Scientist: What surface does this minibinder cover on its target, bacterial formyltetrahydrofolate deformylase?

The target sequence is: MCDKYSGKIINIHSFFPAIICSSNPYKRAAQRGVKLIGATCHYVTSELDEGPIIEQDVLRVSHSDSVQEMQKMGQDIEKVTLAKGLQYHLEDRVLTCNNKTVVFS

The starting binder is: MERTLDIDGLTLRIRIMPDPRDPSRRIARAEFTLRGRSILNDIPDSPGAVQFHIDVARIIVAN

Colleague: It covers a strand edge, a neighbouring helix and nearby loops. All the structures here, and all verdicts on whether binding rises, falls or holds, are computed rather than measured.

The binder's fourth strand pairs with the target through backbone hydrogen bonds from its Leu40 to target Lys8 and Ile10. The binder's helix lays Phe52, Asp55, Val56, Ile59 and Ile60 along the target helix between Glu78 and Leu86. Further along, binder Leu34, Arg37 and Ile39 gather around target Leu90.

Scientist: If the binder carried Asp42Glu, would its binding get stronger?

Colleague: No, predicted binding stays about the same. Asp42, on the binder's fourth strand, hydrogen-bonds through its backbone to target Asn11. Glutamate instead rests against target Ile9 and pairs with the backbone of target Ile10, while binder Arg21 leaves target Leu48. The exchange seems roughly even, and the starting design remains the current lead.

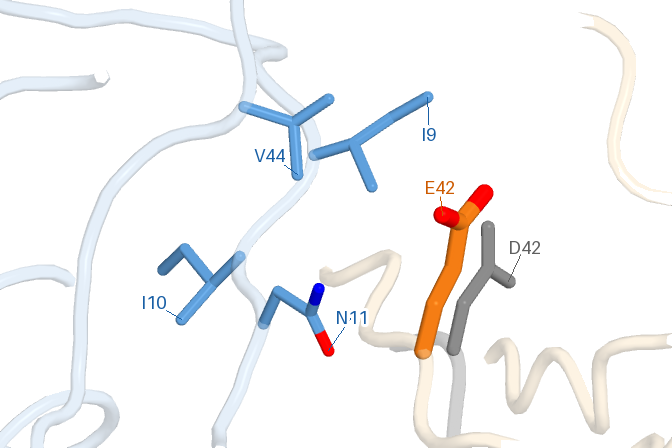
Asp42Glu near target Ile9, Ile10 and Asn11, with the old side chain gray, the new one orange and target residues blue. Only one of the repeated predictions is pictured each time, with dashes for its possible hydrogen bonds; the text goes by what most predictions agree on, which may be fewer bonds.

Scientist: Does the Phe52Lys variant bind more tightly than the current lead?

Colleague: No, its modelled binding is weaker. From the binder's helix, Phe52 lies against target Ile12, Glu78, Lys79 and Leu82. Lysine forms a salt bridge with Glu78 and still touches Lys79, but gives up Ile12 and Leu82. Binder Asp42 also loses its bond to target Asn11. The charge pair apparently cannot replace the ring's nonpolar packing.

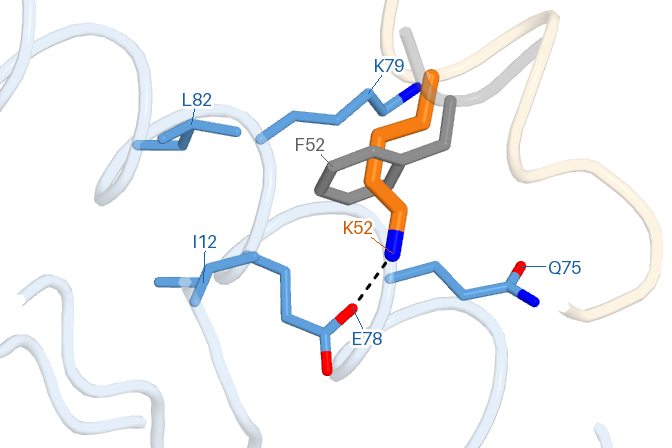
Phe52Lys with target Ile12, Glu78, Lys79 and Leu82.

Scientist: Would the binder bind better or worse after Phe52Asp?

Colleague: Worse, by the prediction. Aspartate makes a salt bridge with target Lys79 but loses the ring's other partners. Binder Ile43 picks up target Ile12, while the bond from binder Asp42 to target Asn11 again disappears. Either charge finds a partner here and still falls short, which suggests that hydrophobic bulk matters more.

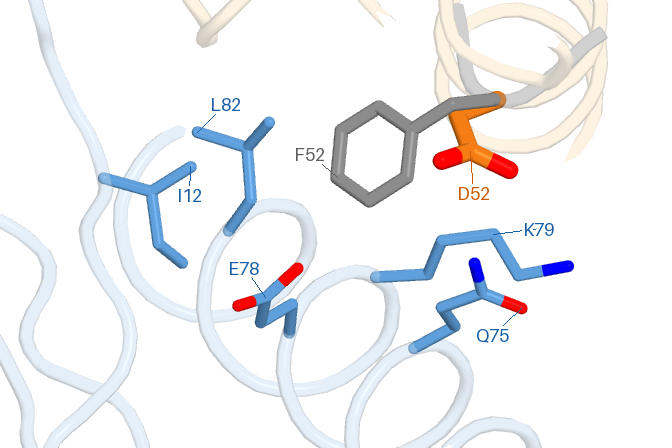
Phe52Asp with target Ile12, Glu78, Lys79 and Leu82.

Scientist: If the binder carried Ser38Glu, would it hold the target more strongly?

Colleague: No, binding is expected to stay similar. Ser38, on the binder's fourth strand, only grazes target Lys8, and glutamate just brushes target Gly7. Neither seems engaged enough to matter, so the serine stays.

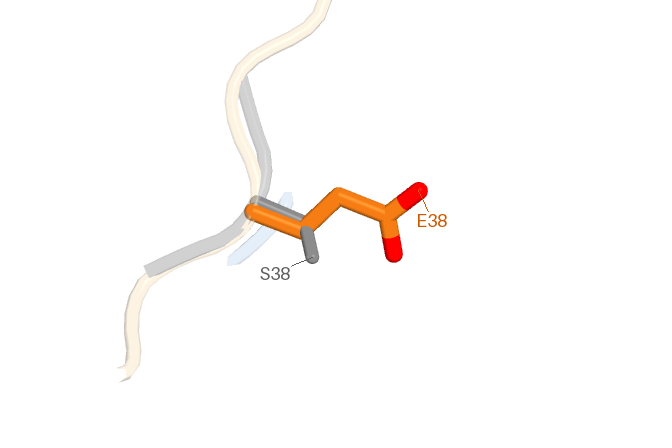
Ser38Glu, with no target residue near enough to draw.

Scientist: Does the Ile59Leu variant bind more tightly than the current lead?

Colleague: Yes, it is predicted to bind more tightly. Ile59 on the binder's helix contacts target Lys79 and Ala83. Leucine keeps those and also reaches target Val80. It is the same size but branches farther from the backbone, which probably suits this nonpolar patch better. This variant becomes the current lead.

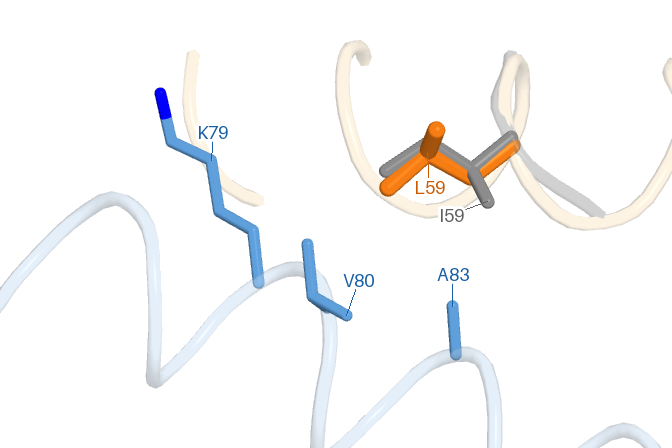
Ile59Leu with target Lys79, Val80 and Ala83.

Scientist: With Leu59 in place, would the binder bind better or worse after Asp42Glu?

Colleague: Worse, according to the computation. As before, the strand residue trades its bond to target Asn11 for contact with target Ile9 and backbone pairing with Ile10. Binder Arg37 also gains a hydrogen bond to the backbone of target Leu90. These contacts don't explain why a previously neutral mutation now costs something. Asp42 is retained.

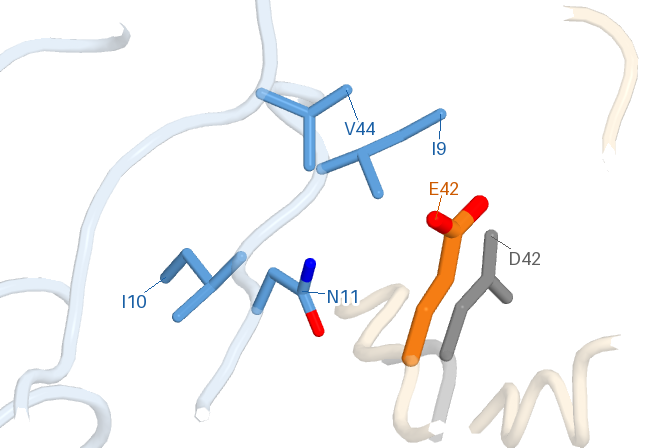
Asp42Glu with target Ile9, Ile10, Asn11 and Val44.

Scientist: If the binder carried Phe52Glu, would binding strengthen?

Colleague: No, predicted binding weakens greatly. Glutamate still touches target Lys79, but loses the ring's contacts with target Ile12 and Leu82 and puts a negative charge near target Glu78. Binder Leu59 also slips off target Val80, and binder Asp42 loses target Asn11. Repulsion on top of lost packing may explain the size of the drop.

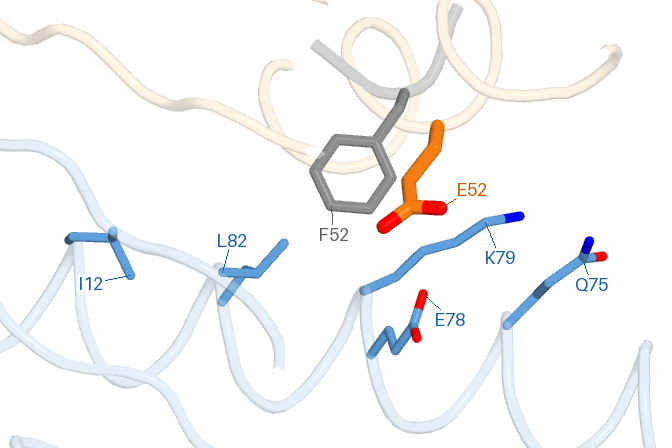
Phe52Glu with target Ile12, Glu78, Lys79 and Leu82.

Scientist: Is the Arg37Lys variant a tighter binder than the current lead?

Colleague: Yes, its modelled binding is tighter. Arg37, on the binder's fourth strand, leans on target Leu90 and forms a salt bridge with target Asp92. Lysine preserves these and adds packing against target His89, while binder Arg35 settles against target Leu90. The slimmer side chain may fit more closely while supplying the same charge. Arg37Lys joins Ile59Leu in the current lead.

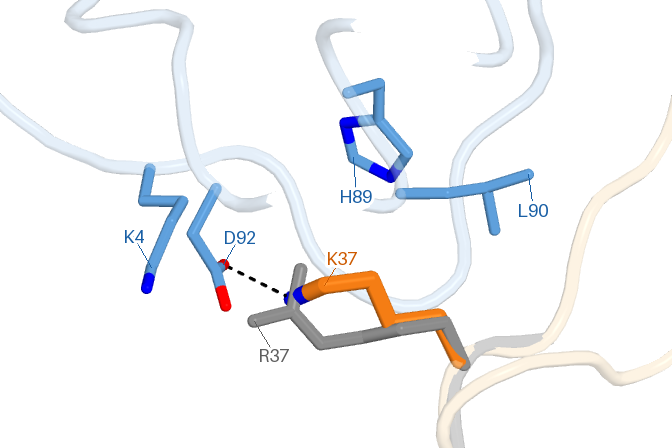
Arg37Lys with target His89, Leu90 and Asp92.

Scientist: Would binding be better or worse after Thr11Ile?

Colleague: Neither, it is predicted to be similar. This position is on the binder's second strand, where neither threonine nor isoleucine makes lasting contact with the target. The added hydrophobic surface presumably has nothing to meet across the interface, and the mutation is not kept.

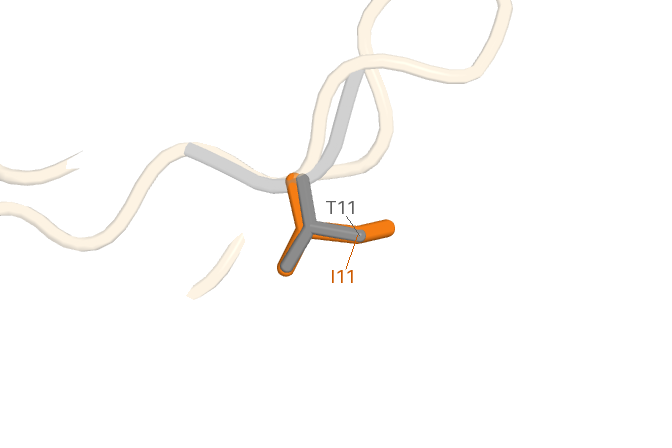
Thr11Ile, with no target residue near enough to draw.

Scientist: If the binder carried Ile60Ser, would its binding get stronger?

Colleague: No, it is expected to become much weaker. Ile60 on the binder's helix covers target Ala83 and Leu86, which the small, polar serine hardly reaches. Binder Asn41 and Asp42 also lose hydrogen bonds to target Ile10 and Asn11. New polar links, from binder Arg35 to target Glu91 and binder Asn63 to target Gln87, apparently cannot compensate for the lost bonds and hydrophobic cover.

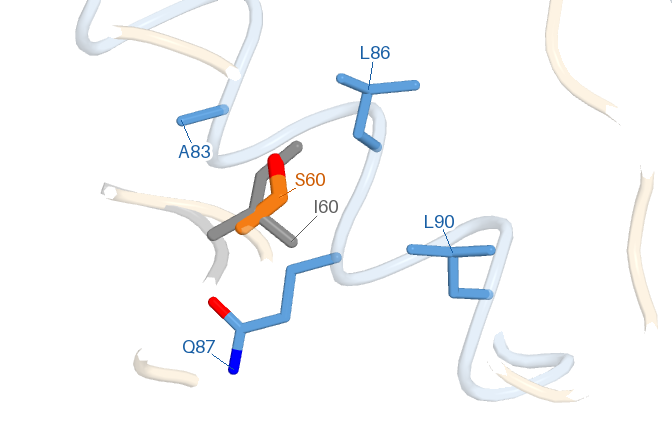
Ile60Ser with target Ala83, Leu86, Gln87 and Leu90.

Scientist: Does the Val56Ile variant bind more tightly than the current lead?

Colleague: No, computed binding is weaker. Val56 on the binder's helix nestles among target Lys79, Leu82 and Ala83. Isoleucine, though larger, loses Ala83. Binder Ile60 gains target Leu90, but binder Leu59 loses target Lys79 and binder Asn41 loses its bond to target Ile10. The extra carbon may disturb a snug fit between the helices.

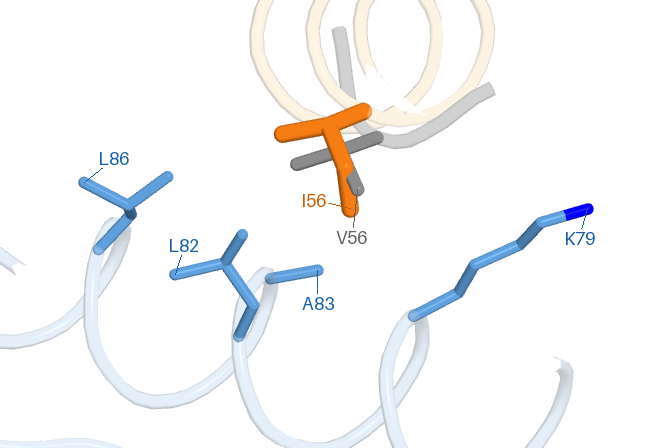
Val56Ile with target Lys79, Leu82, Ala83 and Leu86.

Scientist: Would the binder do better or worse after Phe52Arg?

Colleague: Far worse, in the prediction. Arginine abandons all the ring's partners and lies against target Gln75 instead. The strand contacts shift too: binder Asn41 loses its bond to target Ile10, and binder Asp42 switches from target Asn11 to Ile10. Like the other charged replacements, arginine fails to cover target Leu82, which points again to lost nonpolar packing.

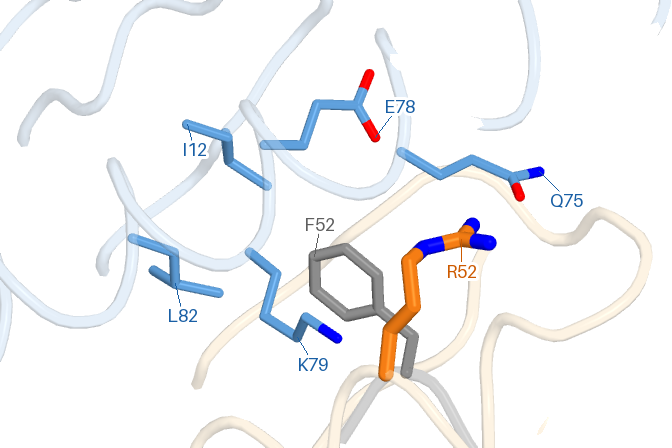
Phe52Arg with target Ile12, Gln75, Glu78, Lys79 and Leu82.

Scientist: If the binder carried Leu59Asn, would binding strengthen?

Colleague: No, it is predicted to weaken instead. On the binder's helix, asparagine keeps target Ala83 but loses leucine's contacts with target Lys79 and Val80. It branches at the same point as leucine, so its polar amide is the likely mismatch with this nonpolar patch. Leu59 stays.

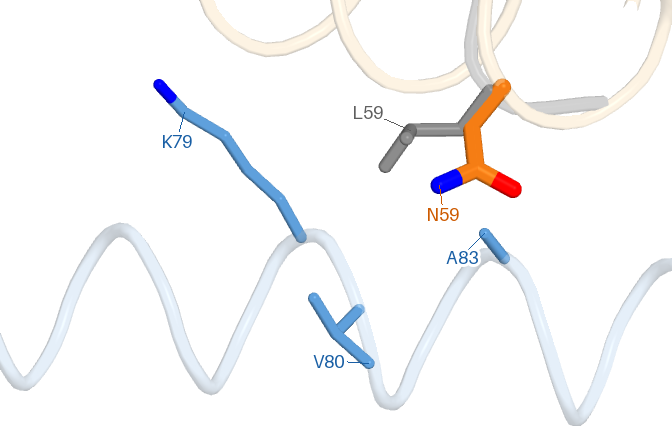
Leu59Asn with target Lys79, Val80 and Ala83.

Scientist: Does the His53Gln variant bind more tightly than the current lead?

Colleague: Yes, its computed binding is tighter. Neither residue at this binder helix position touches the target consistently. Elsewhere, binder Phe32, Lys37 and Ile39 gain packing against target Leu86, Asp92 and Lys8, respectively, while binder Arg21 and Arg35 leave target Leu48 and Leu90. The effect may be indirect, though the contacts don't show how it arises. His53Gln is added to the current lead.

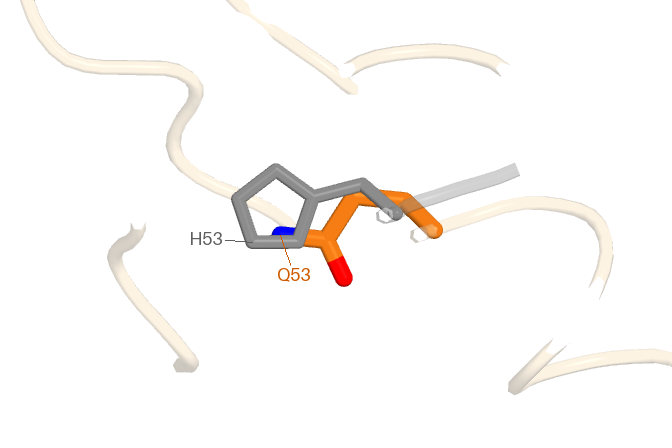
His53Gln, with no target residue near enough to draw.

Scientist: Would the binder bind better or worse after Phe32Leu?

Colleague: Neither, modelled binding is similar. From the binder's third strand, both phenylalanine and leucine touch target Leu86. A nonpolar side chain seems sufficient here even without a ring. The current lead keeps Phe32.

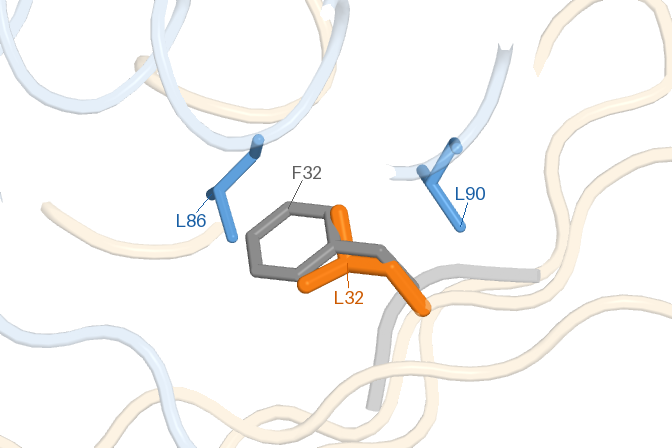
Phe32Leu with target Leu86 and Leu90.

Scientist: If the binder carried Asp42Phe, would its binding get stronger?

Colleague: No, predicted binding is essentially unchanged. Phenylalanine keeps the strand's backbone hydrogen bond to target Asn11 and adds contact with target Ile9. Binder Leu40 also meets target Tyr5, and binder Asn63 bonds to target Gln87. Because the Asn11 bond uses the binder's backbone, it can plausibly survive a very different side chain, but it is unclear why the additions bring no gain. Asp42 stays.

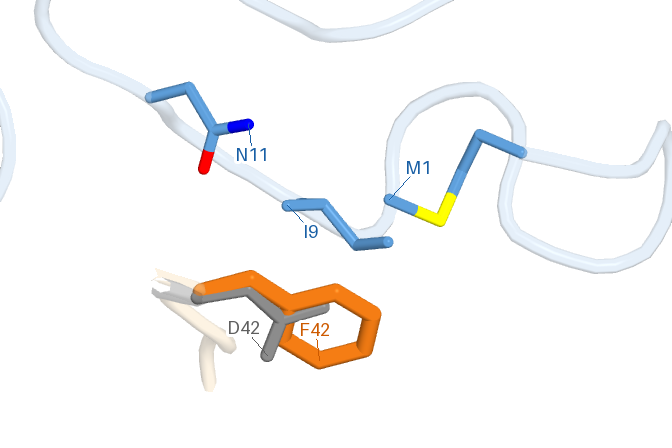
Asp42Phe with target Met1, Ile9 and Asn11.

Scientist: Which design comes out best overall?

Colleague: The one with Arg37Lys + His53Gln + Ile59Leu. It is predicted to bind far better than the starting design, and its interface is modelled with confidence.

Its sequence is: MERTLDIDGLTLRIRIMPDPRDPSRRIARAEFTLRGKSILNDIPDSPGAVQFQIDVARLIVAN

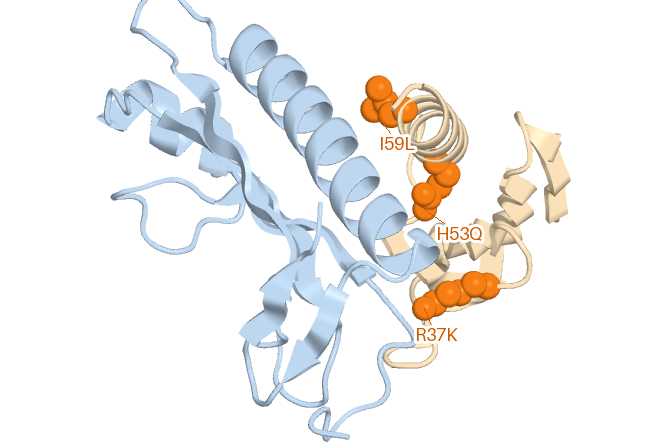
The whole final complex, with the target pale blue, the binder pale orange and the side chains of Arg37Lys + His53Gln + Ile59Leu as orange spheres.

Scientist: So what does this target want from a binder?

Colleague: The predictions favor a closely fitted hydrophobic face against the target helix. That means binder Phe52 over target Leu82 and the neighbouring Glu78 and Lys79, a compact binder Val56 against target Ala83, binder Leu59 reaching target Val80, and binder Ile60 covering target Ala83 and Leu86. Alongside them, binder Asp55 pairs with target Lys79.

They also favor a binder strand that pairs through Leu40 with the backbone of target Lys8 and Ile10, supported by hydrogen bonds from binder Asn41 and Asp42. Nonpolar binder Leu34 and Ile39 cover target Leu90, and lysine is preferred to arginine at binder position 37, opposite target Asp92. Glutamine is preferred to histidine at binder position 53, although it makes no lasting target contact.

On the binder, the predictions argue against a charge at position 52, even where it forms a salt bridge, against small polar side chains at 59 and 60, and against enlarging Val56 to isoleucine.